Redesigning a three-helix minibinder against an octopus Bis(5'-nucleosyl)-tetraphosphatase

The target is Bis(5'-nucleosyl)-tetraphosphatase [asymmetrical] from Octopus, an enzyme that cleaves dinucleoside tetraphosphates such as Ap4A; the chain used here may be one domain of it.

Target sequence: MTAQVAAAGLIVYRRLHSQIEYLLLKHSYGRKHWTPPKGHVDPGEKEFDTALRETYEEAGLDKTQMILDETFHIEIFYPVKDASKRVIYWLSQVKDPNVKVTLSSEHSDFKWCSLKEALDIVEFHNTRDIFNKATAHLEKKSA

Starting binder, 63 residues: MTAKELIEKIVDYAVEVAIKARSKEYQKTADELLAKYKGNFTDEEYKELINRLWALYDAFHVQ

The two are predicted to dock like this:
């Protein structure tokens, strides 16, 4: 069995008083892990469009509220039971650091996290690693 | 059929759903399976089924 499951999301960040903070959402179900907004790619959907749609559905943030960095993405690839899974993330900055986040029933909480907080709160190593890569990218742009 | 064999059949079905479904559909299916089969298991066996279905959620919809 070699089915592939594709998901896409956005690493959403804000700049507040010169600090980078990442948006994390707490899942309502299961072991209630924290992740960025993301979800499965629908049949016929481009992965970037999935990332935008899922961010709107899960955090209430639409394209007009964000500055999208299409030059940077991160892929995570790992095996799951009877399938393989690929997750791709793009990077986006909210235009208003005080933007309202509106959750769906799939998430019970959100938090704007510093890098340190994101690394502490996110349990899965592959997901943690995206924040290190995103921060390195953002620091290069500001150098 | 043993409890272990029944758990494996339920999990096999749940994997088929997890591959195709979005998160909410998987969640609904997992909860329906838990409700449907609660009477088939001891408390310990039922906790194993819960853990198996939540592990699938983590693998397919969280990581």
């Amino acid at each position: 069995m070699t089915a592939q499951v594709a998901a896409a999301g956005l690493i959403v960040y804000r700049r507040l008083h010169s600090q980078i903070e990442y948006l994390l959402l707490k899942h309502s179900y299961g072991r209630k892990h924290w992740t960025p907004p993301k979800g499965h790619v629908d049949p016929g959907e481009k992965e970037f469009d999935t990332a935008l749609r899922e961010t709107y559905e899960e955090a209430g943030l639409d394209k007009t509220q964000m500055i999208l960095d299409e030059t940077f993405h991160i892929e995570i690839f790992y095996p799951v039971k009877d399938a393989s899974k690929r997750v791709i993330y793009w990077l986006s900055q909210v235009k208003d650091p005080n933007v309202k986040v509106t959750l769906s029933s799939e998430h019970s909480d959100f938090k704007w996290c510093s890098l340190k907080e994101a690394l502490d709160i996110v349990e899965f190593h592959n997901t943690r690693d995206i924040f290190n890569k995103a921060t390195a990218h953002l620091e290069k742009k500001s150098a | 059929m043993t409890a272990k064999e029944l758990i494996e059949k339920i999990v096999d079905y749940a994997v088929e759903v997890a591959i195709k479904a979005r998160s909410k559909e998987y969640q609904k299916t997992a909860d329906e399976l838990l409700a449907k089969y609660k009477g088939n298991f001891t408390d310990e066996e039922y906790k194993e089924l819960i853990n198996r279905l939540w592990a699938l959620y983590d693998a397919f919809h969280v990581q």

All structures and binding outcomes described here are computed estimates, and only experiments could confirm them.

In the starting model, helix 1 of the binder lay against the target's K81 and D82, with I19 reaching V5 and A83. The loop after it placed R22 near the acidic D42 and E57, and S23 and K24, at the start of helix 2, met S105 and E106. Further along helix 2, Q27 and D31 touched the target's Y29. Helix 3 did much of the work: W54 covered Y29, G30 and R31, Y57 hydrogen-bonded to H27, D58 formed a salt bridge with R31, and F60 sat among V5, V80 and A83. The end of the chain, H61 to Q63, ran past K38, H40, H27, H33 and F124. The site therefore mixes aromatic and aliphatic surface with charges of both signs.

The first step was A to G at position 21, in the loop between helices 1 and 2. It gave a poorer predicted binder than the starting design, which remained the current lead. A21 used its backbone to hydrogen-bond to the target's H40, and G21 kept that bond. The differences lay elsewhere, including the loss of Y57's hydrogen bond to H27. Glycine is more flexible than alanine, which may have loosened the loop, though the contacts don't prove it.

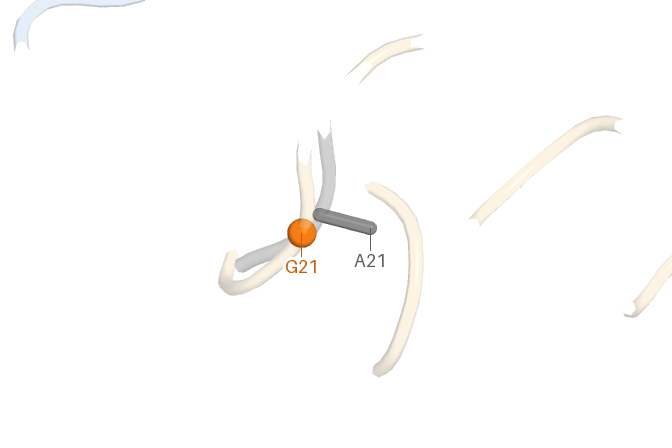
A to G at position 21, with the old side chain in gray and the new residue in orange; no target residue is close enough to be drawn. Throughout, dashed lines are the polar contacts of just the one model drawn; the text counts only contacts that most of the models share.

Next came H to Y at position 61, near the end of helix 3. This edit also ranked lower than the current lead, so H61 stayed. H61 had lain against the target's H40 and hydrogen-bonded to it, while its backbone bonded to K38. The edited complex could not be modelled clearly enough to read its new contacts. One possible reason is that the larger tyrosine ring fitted poorly beside H40 in this version of the binder.

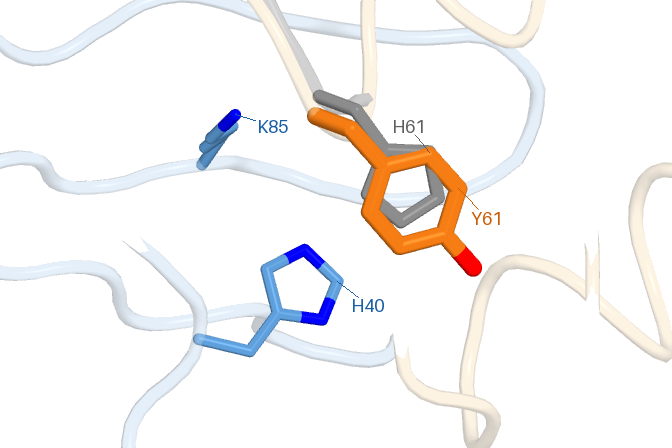
H to Y at position 61, with the target's H40 and K85.

The third step was N to E at position 51, early in helix 3. The edited design scored below the current lead and was not kept. N51 sat at the edge of the interface, only just within reach of the target's R31. A negative charge near an arginine might be expected to help, yet the prediction went the other way. With no reliable model of E51, the reason remains open.

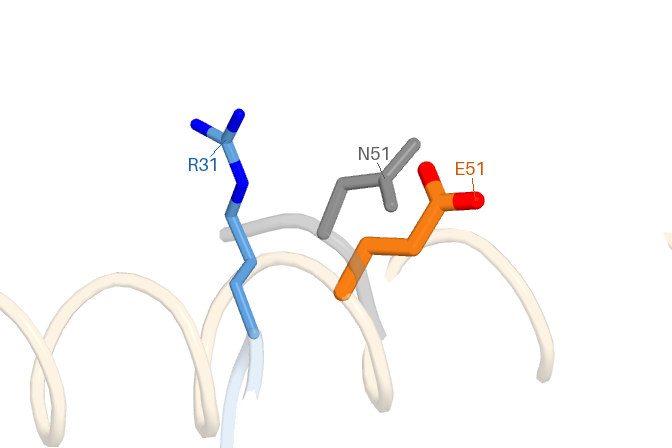
N to E at position 51, with the target's R31.

Then V became A at position 15, on the face of helix 1 that meets the target's K81 and D82. The result was a better predicted binder, and A15 was carried forward in the new current lead. V15 had touched both K81 and D82; A15 kept only the contact with K81. The gain therefore didn't come from more contact at this position. A smaller side chain may simply have let the helix sit more comfortably here.

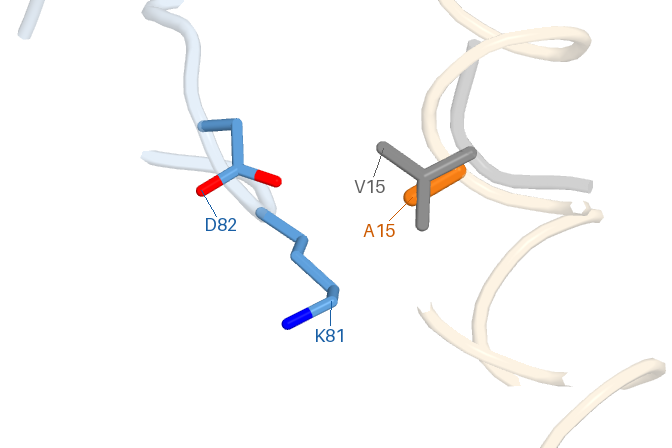
V to A at position 15, with the target's K81 and D82.

The same position was edited again, this time from A to I. The isoleucine version was a much poorer predicted binder, and A15 stayed. A15 rested against the target's K81, while I15 came without a dependable model of its contacts. Isoleucine is bulkier than either alanine or valine, so the likeliest reading is that space is tight between helix 1 and the K81 region.

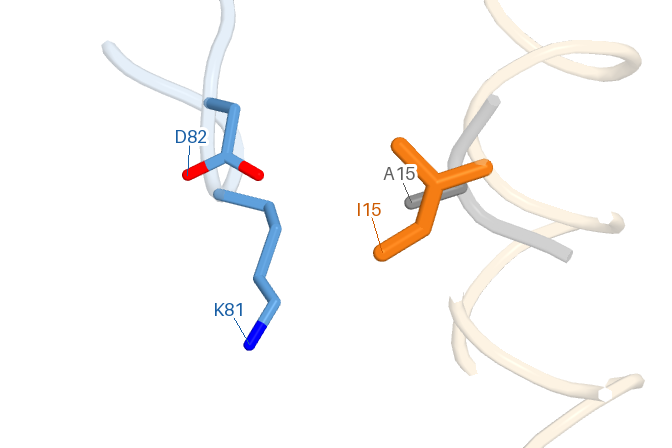
A to I at position 15, with the target's K81 and D82.

Position 61 returned with H to L. It ranked far below the current lead, and H61 was retained. In that lead, H61 lay against the target's H40 and its backbone hydrogen-bonded to K38. The placement of L61 could not be predicted with confidence. Leucine has neither the aromatic ring nor the polarity of histidine, and losing those features next to H40 is a plausible cause.

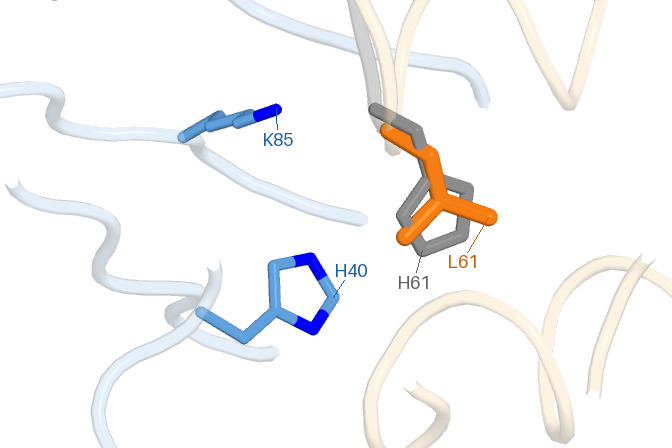
H to L at position 61, with the target's H40 and K85.

The next edit was D to I at position 58, on the target-facing side of helix 3. It made a far poorer predicted binder, so the aspartate stayed. D58 had formed a salt bridge with the target's R31 and touched F124. I58 still touched F124 and added H33, but an uncharged side chain cannot pair with R31. That lost charge pairing probably mattered more than the extra greasy contact, although some neighbouring contacts shifted too.

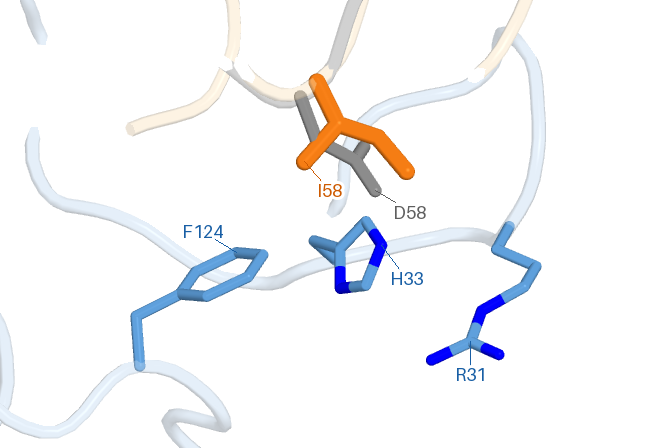
D to I at position 58, with the target's R31, H33 and F124.

W to F at position 54, also in helix 3, followed. This version scored below the current lead, and the tryptophan was kept. W54 had spread across the target's Y29, G30 and R31; F54 still covered Y29 and G30 but no longer reached R31. Phenylalanine is aromatic too, but smaller, so reduced coverage of this patch is a reasonable explanation.

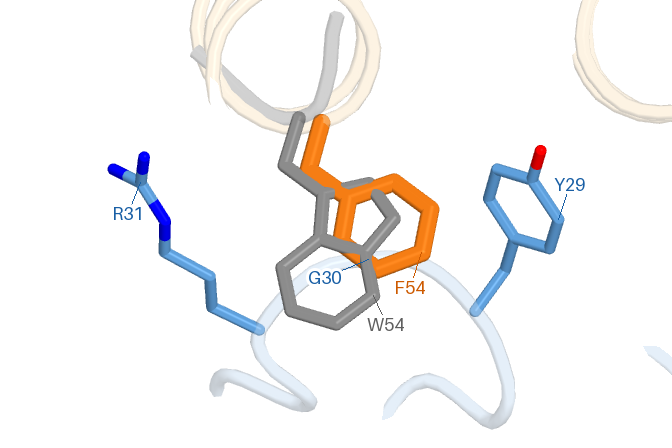
W to F at position 54, with the target's Y29, G30 and R31.

The following step was V to A at position 62, just past the end of helix 3. The edited binder ranked higher than the current lead and replaced it, now carrying both A15 and A62. V62 had touched the target's H27, H33 and F124, and its backbone had bonded to K38. A62 kept only H27. Nearby, Y57 gained contact with H27, while A30 came up against Y29 and R22 formed a salt bridge with E54. Trimming the side chain may have let these neighbours settle better, but direct contact at position 62 clearly fell.

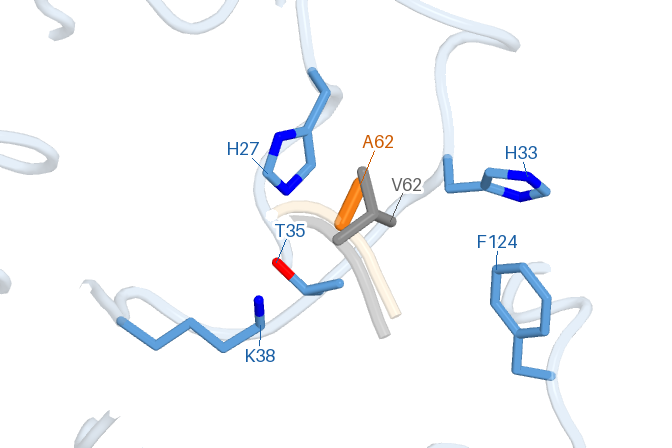
V to A at position 62, with the target's H27, H33, T35, K38 and F124.

At position 24, near the start of helix 2, K was changed to Y. The outcome was a much poorer predicted binder, and K24 stayed in place. Its side chain had hydrogen-bonded to the target's S105 and lain along E106. No trustworthy arrangement of Y24 was available for comparison. Tyrosine lacks lysine's positive charge, which suits a position beside the acidic E106, so losing it is the simplest explanation.

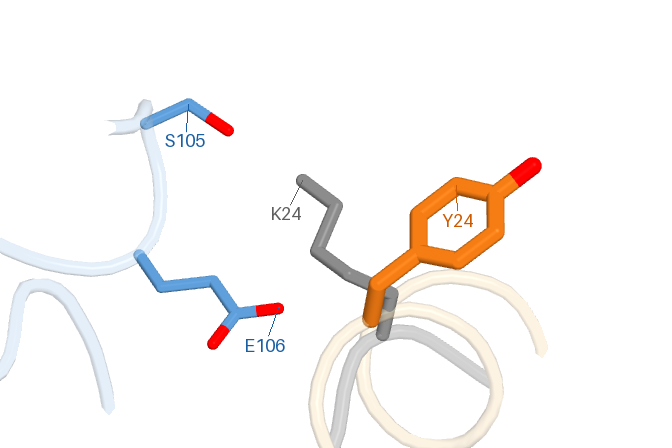
K to Y at position 24, with the target's S105 and E106.

Y to F at position 57, in the middle of the helix 3 surface, removed a single hydroxyl group. The design fell well below the current lead in the predicted ranking, and the tyrosine was retained. Y57 had hydrogen-bonded to the target's H27 while resting against H27 and Y29. F57 kept both of those ring contacts but could not make the hydrogen bond. That bond is the clearest local difference, although A30 also lost its contact with Y29.

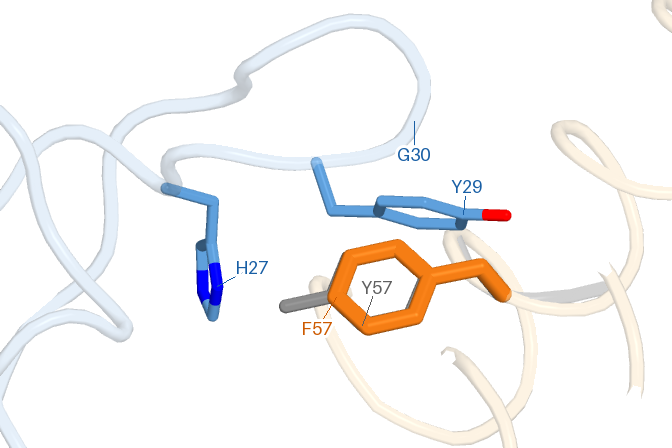
Y to F at position 57, with the target's H27, Y29 and G30.

Position 58 was then edited from D to E. The glutamate version was a far poorer predicted binder, so D58 was kept again. In the current lead, the D58 side chain hydrogen-bonded to the backbone of the target's R31 and touched R31 and H33. Glutamate keeps the negative charge on a longer side chain, so length, and not charge alone, seems to matter. The new contacts could not be modelled reliably enough to test that idea.

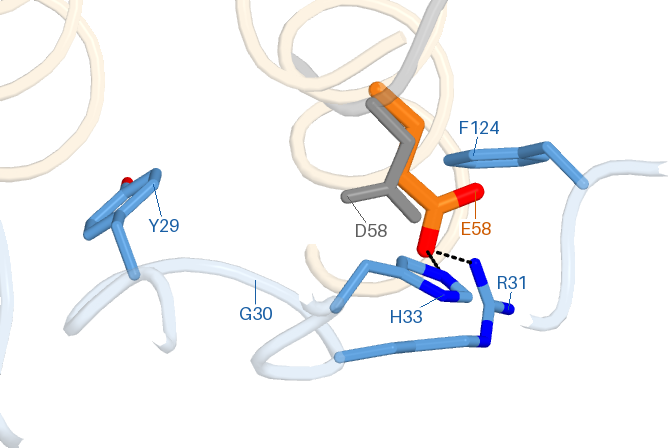
D to E at position 58, with the target's Y29, G30, R31, H33 and F124.

A to F at position 15 came next. It scored far below the current lead, which kept its alanine. Here the model was clear: F15 touched the target's V80, K81, D82 and A83, whereas A15 had touched only K81. More contact did not mean better predicted binding. V11 lost its hold on K81 and I19 its contact with D82, which fits a bulky ring displacing its neighbours on helix 1.

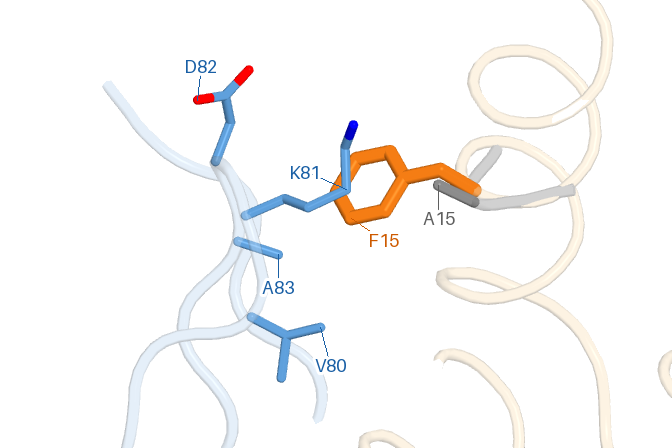
A to F at position 15, with the target's V80, K81, D82 and A83.

H to Y at position 61 was then tried again, now in a binder carrying A15 and A62. This time it gave a better predicted binder, and Y61 joined them in the new current lead. Y61 kept the backbone hydrogen bond to the target's K38 and the contact with H40, while R22 lost its salt bridge with E54. The contacts alone don't explain the gain. Since the same edit had ranked lower in the starting design, its value appears to depend on the surroundings; the smaller A62 next door may have made room, but the separate roles of A15 and A62 were not tested.

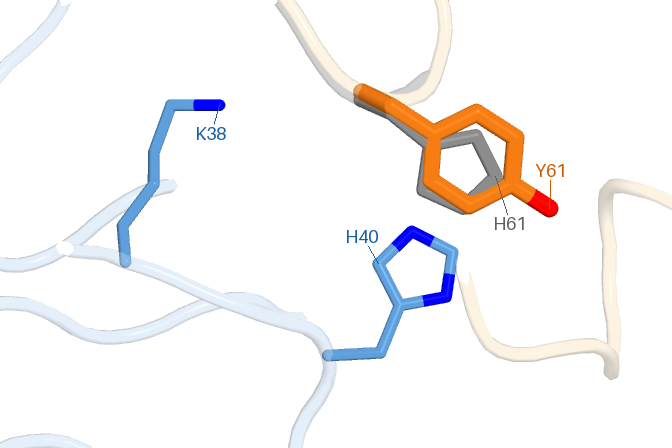
H to Y at position 61, with the target's K38 and H40.

In the next step, A became S at position 18, on helix 1. The design ranked far lower than the current lead, and A18 stayed. Both the alanine and the serine sat only at the fringe of the target's H40. Some contacts around Y29 were exchanged: Q27 gained a hydrogen bond to it, while D31 lost one. None of this accounts for so large a drop, and the cause is unclear.

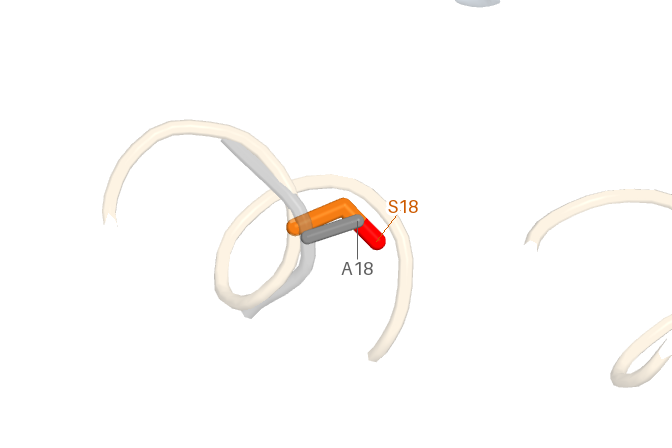
A to S at position 18; no target residue is close enough to be drawn.

Y to K at position 61 followed. It was a much poorer predicted binder than the current lead, so Y61 remained. Y61 had rested on the target's H40, with its backbone bonded to K38. The position of K61 was too uncertain to describe. Lysine brings a positive charge to a neighbourhood that already holds the target's K38 and K85, and repulsion is a likely reason.

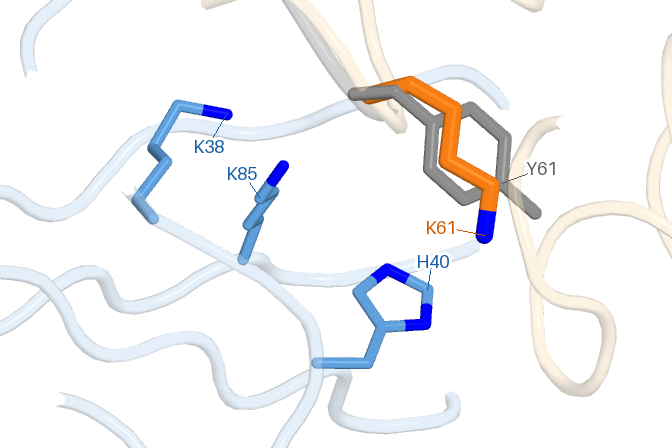
Y to K at position 61, with the target's K38, H40 and K85.

On helix 1, D was changed to N at position 12. The edited design scored level with the current lead and did not replace it. D12 had formed a salt bridge with the target's K81 but also sat near the like-charged D82. N12 swapped the salt bridge for a hydrogen bond to K81 and carried no charge to repel D82. Those effects may roughly cancel.

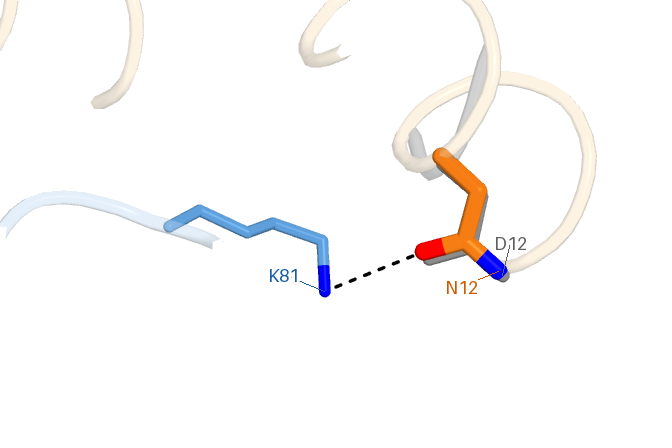
D to N at position 12, with the target's K81.

The last step was V to Y at position 11, one helical turn before position 15. The tyrosine version was a far poorer predicted binder, and V11 was kept. Both side chains touched the target's K81, so the local contact survived. Farther away, A30 and D31 lost their contacts with Y29. The larger side chain may have shifted the binder slightly, though the contacts only hint at this.

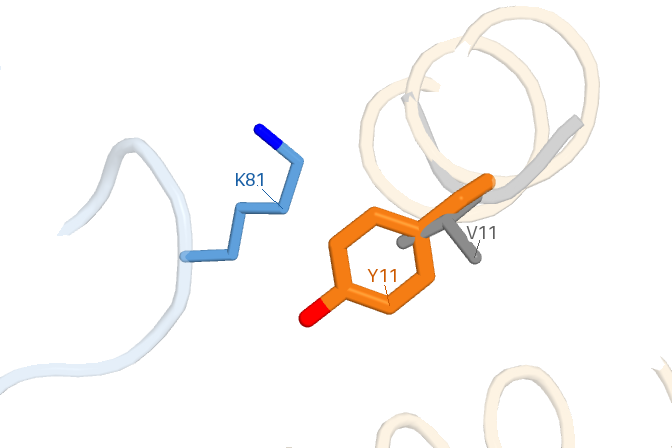
V to Y at position 11, with the target's K81.

The best design was therefore the one carrying V15A, V62A and H61Y, and it ranked far above the starting design as a predicted binder.

Final binder: MTAKELIEKIVDYAAEVAIKARSKEYQKTADELLAKYKGNFTDEEYKELINRLWALYDAFYAQ

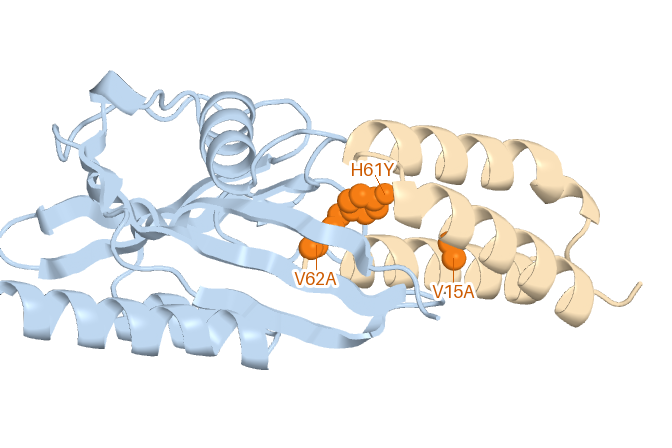
The whole final complex, with the target in pale blue, the binder in pale orange and the side chains that differ from the start shown as orange spheres.

Taken together, the predictions favor a binder whose third helix carries most of the interface. Position 57 wants a tyrosine, whose ring rests on the target's H27 and Y29 and whose hydroxyl allows a hydrogen bond to H27. Position 58 wants an aspartate: removing the charge and lengthening the side chain both cost a great deal, so charge and reach seem to count together beside R31. Position 54 favors the broad tryptophan over phenylalanine across Y29 and G30.

At position 61, tyrosine did best once A15 and A62 were present, but histidine did better in the starting design. Leucine and lysine both fared badly there, so an aromatic side chain without added positive charge is the safer choice near H40, K38 and K85. At position 62, alanine was favored over valine despite touching less of the target.

Helix 1 wants slim side chains where it meets K81. Alanine was best at position 15, valine was poorer, and isoleucine and phenylalanine were far poorer. Valine was also much preferred to tyrosine at position 11. At position 12, aspartate and asparagine were predicted to be equivalent. On helix 2, a lysine at position 24 suits the acidic E106, and tyrosine does not.

The main things to avoid are bulk on helix 1, positive charge at position 61 and the loss of polar groups facing H27, R31 or E106. Positions 18, 21 and 51 also disfavored the single replacement tried at each, for reasons the contacts don't settle. The broader lesson is that extra contact is a poor guide by itself: two of the favored edits reduced contact where they were made, while the phenylalanine at position 15 added contact and ranked far lower.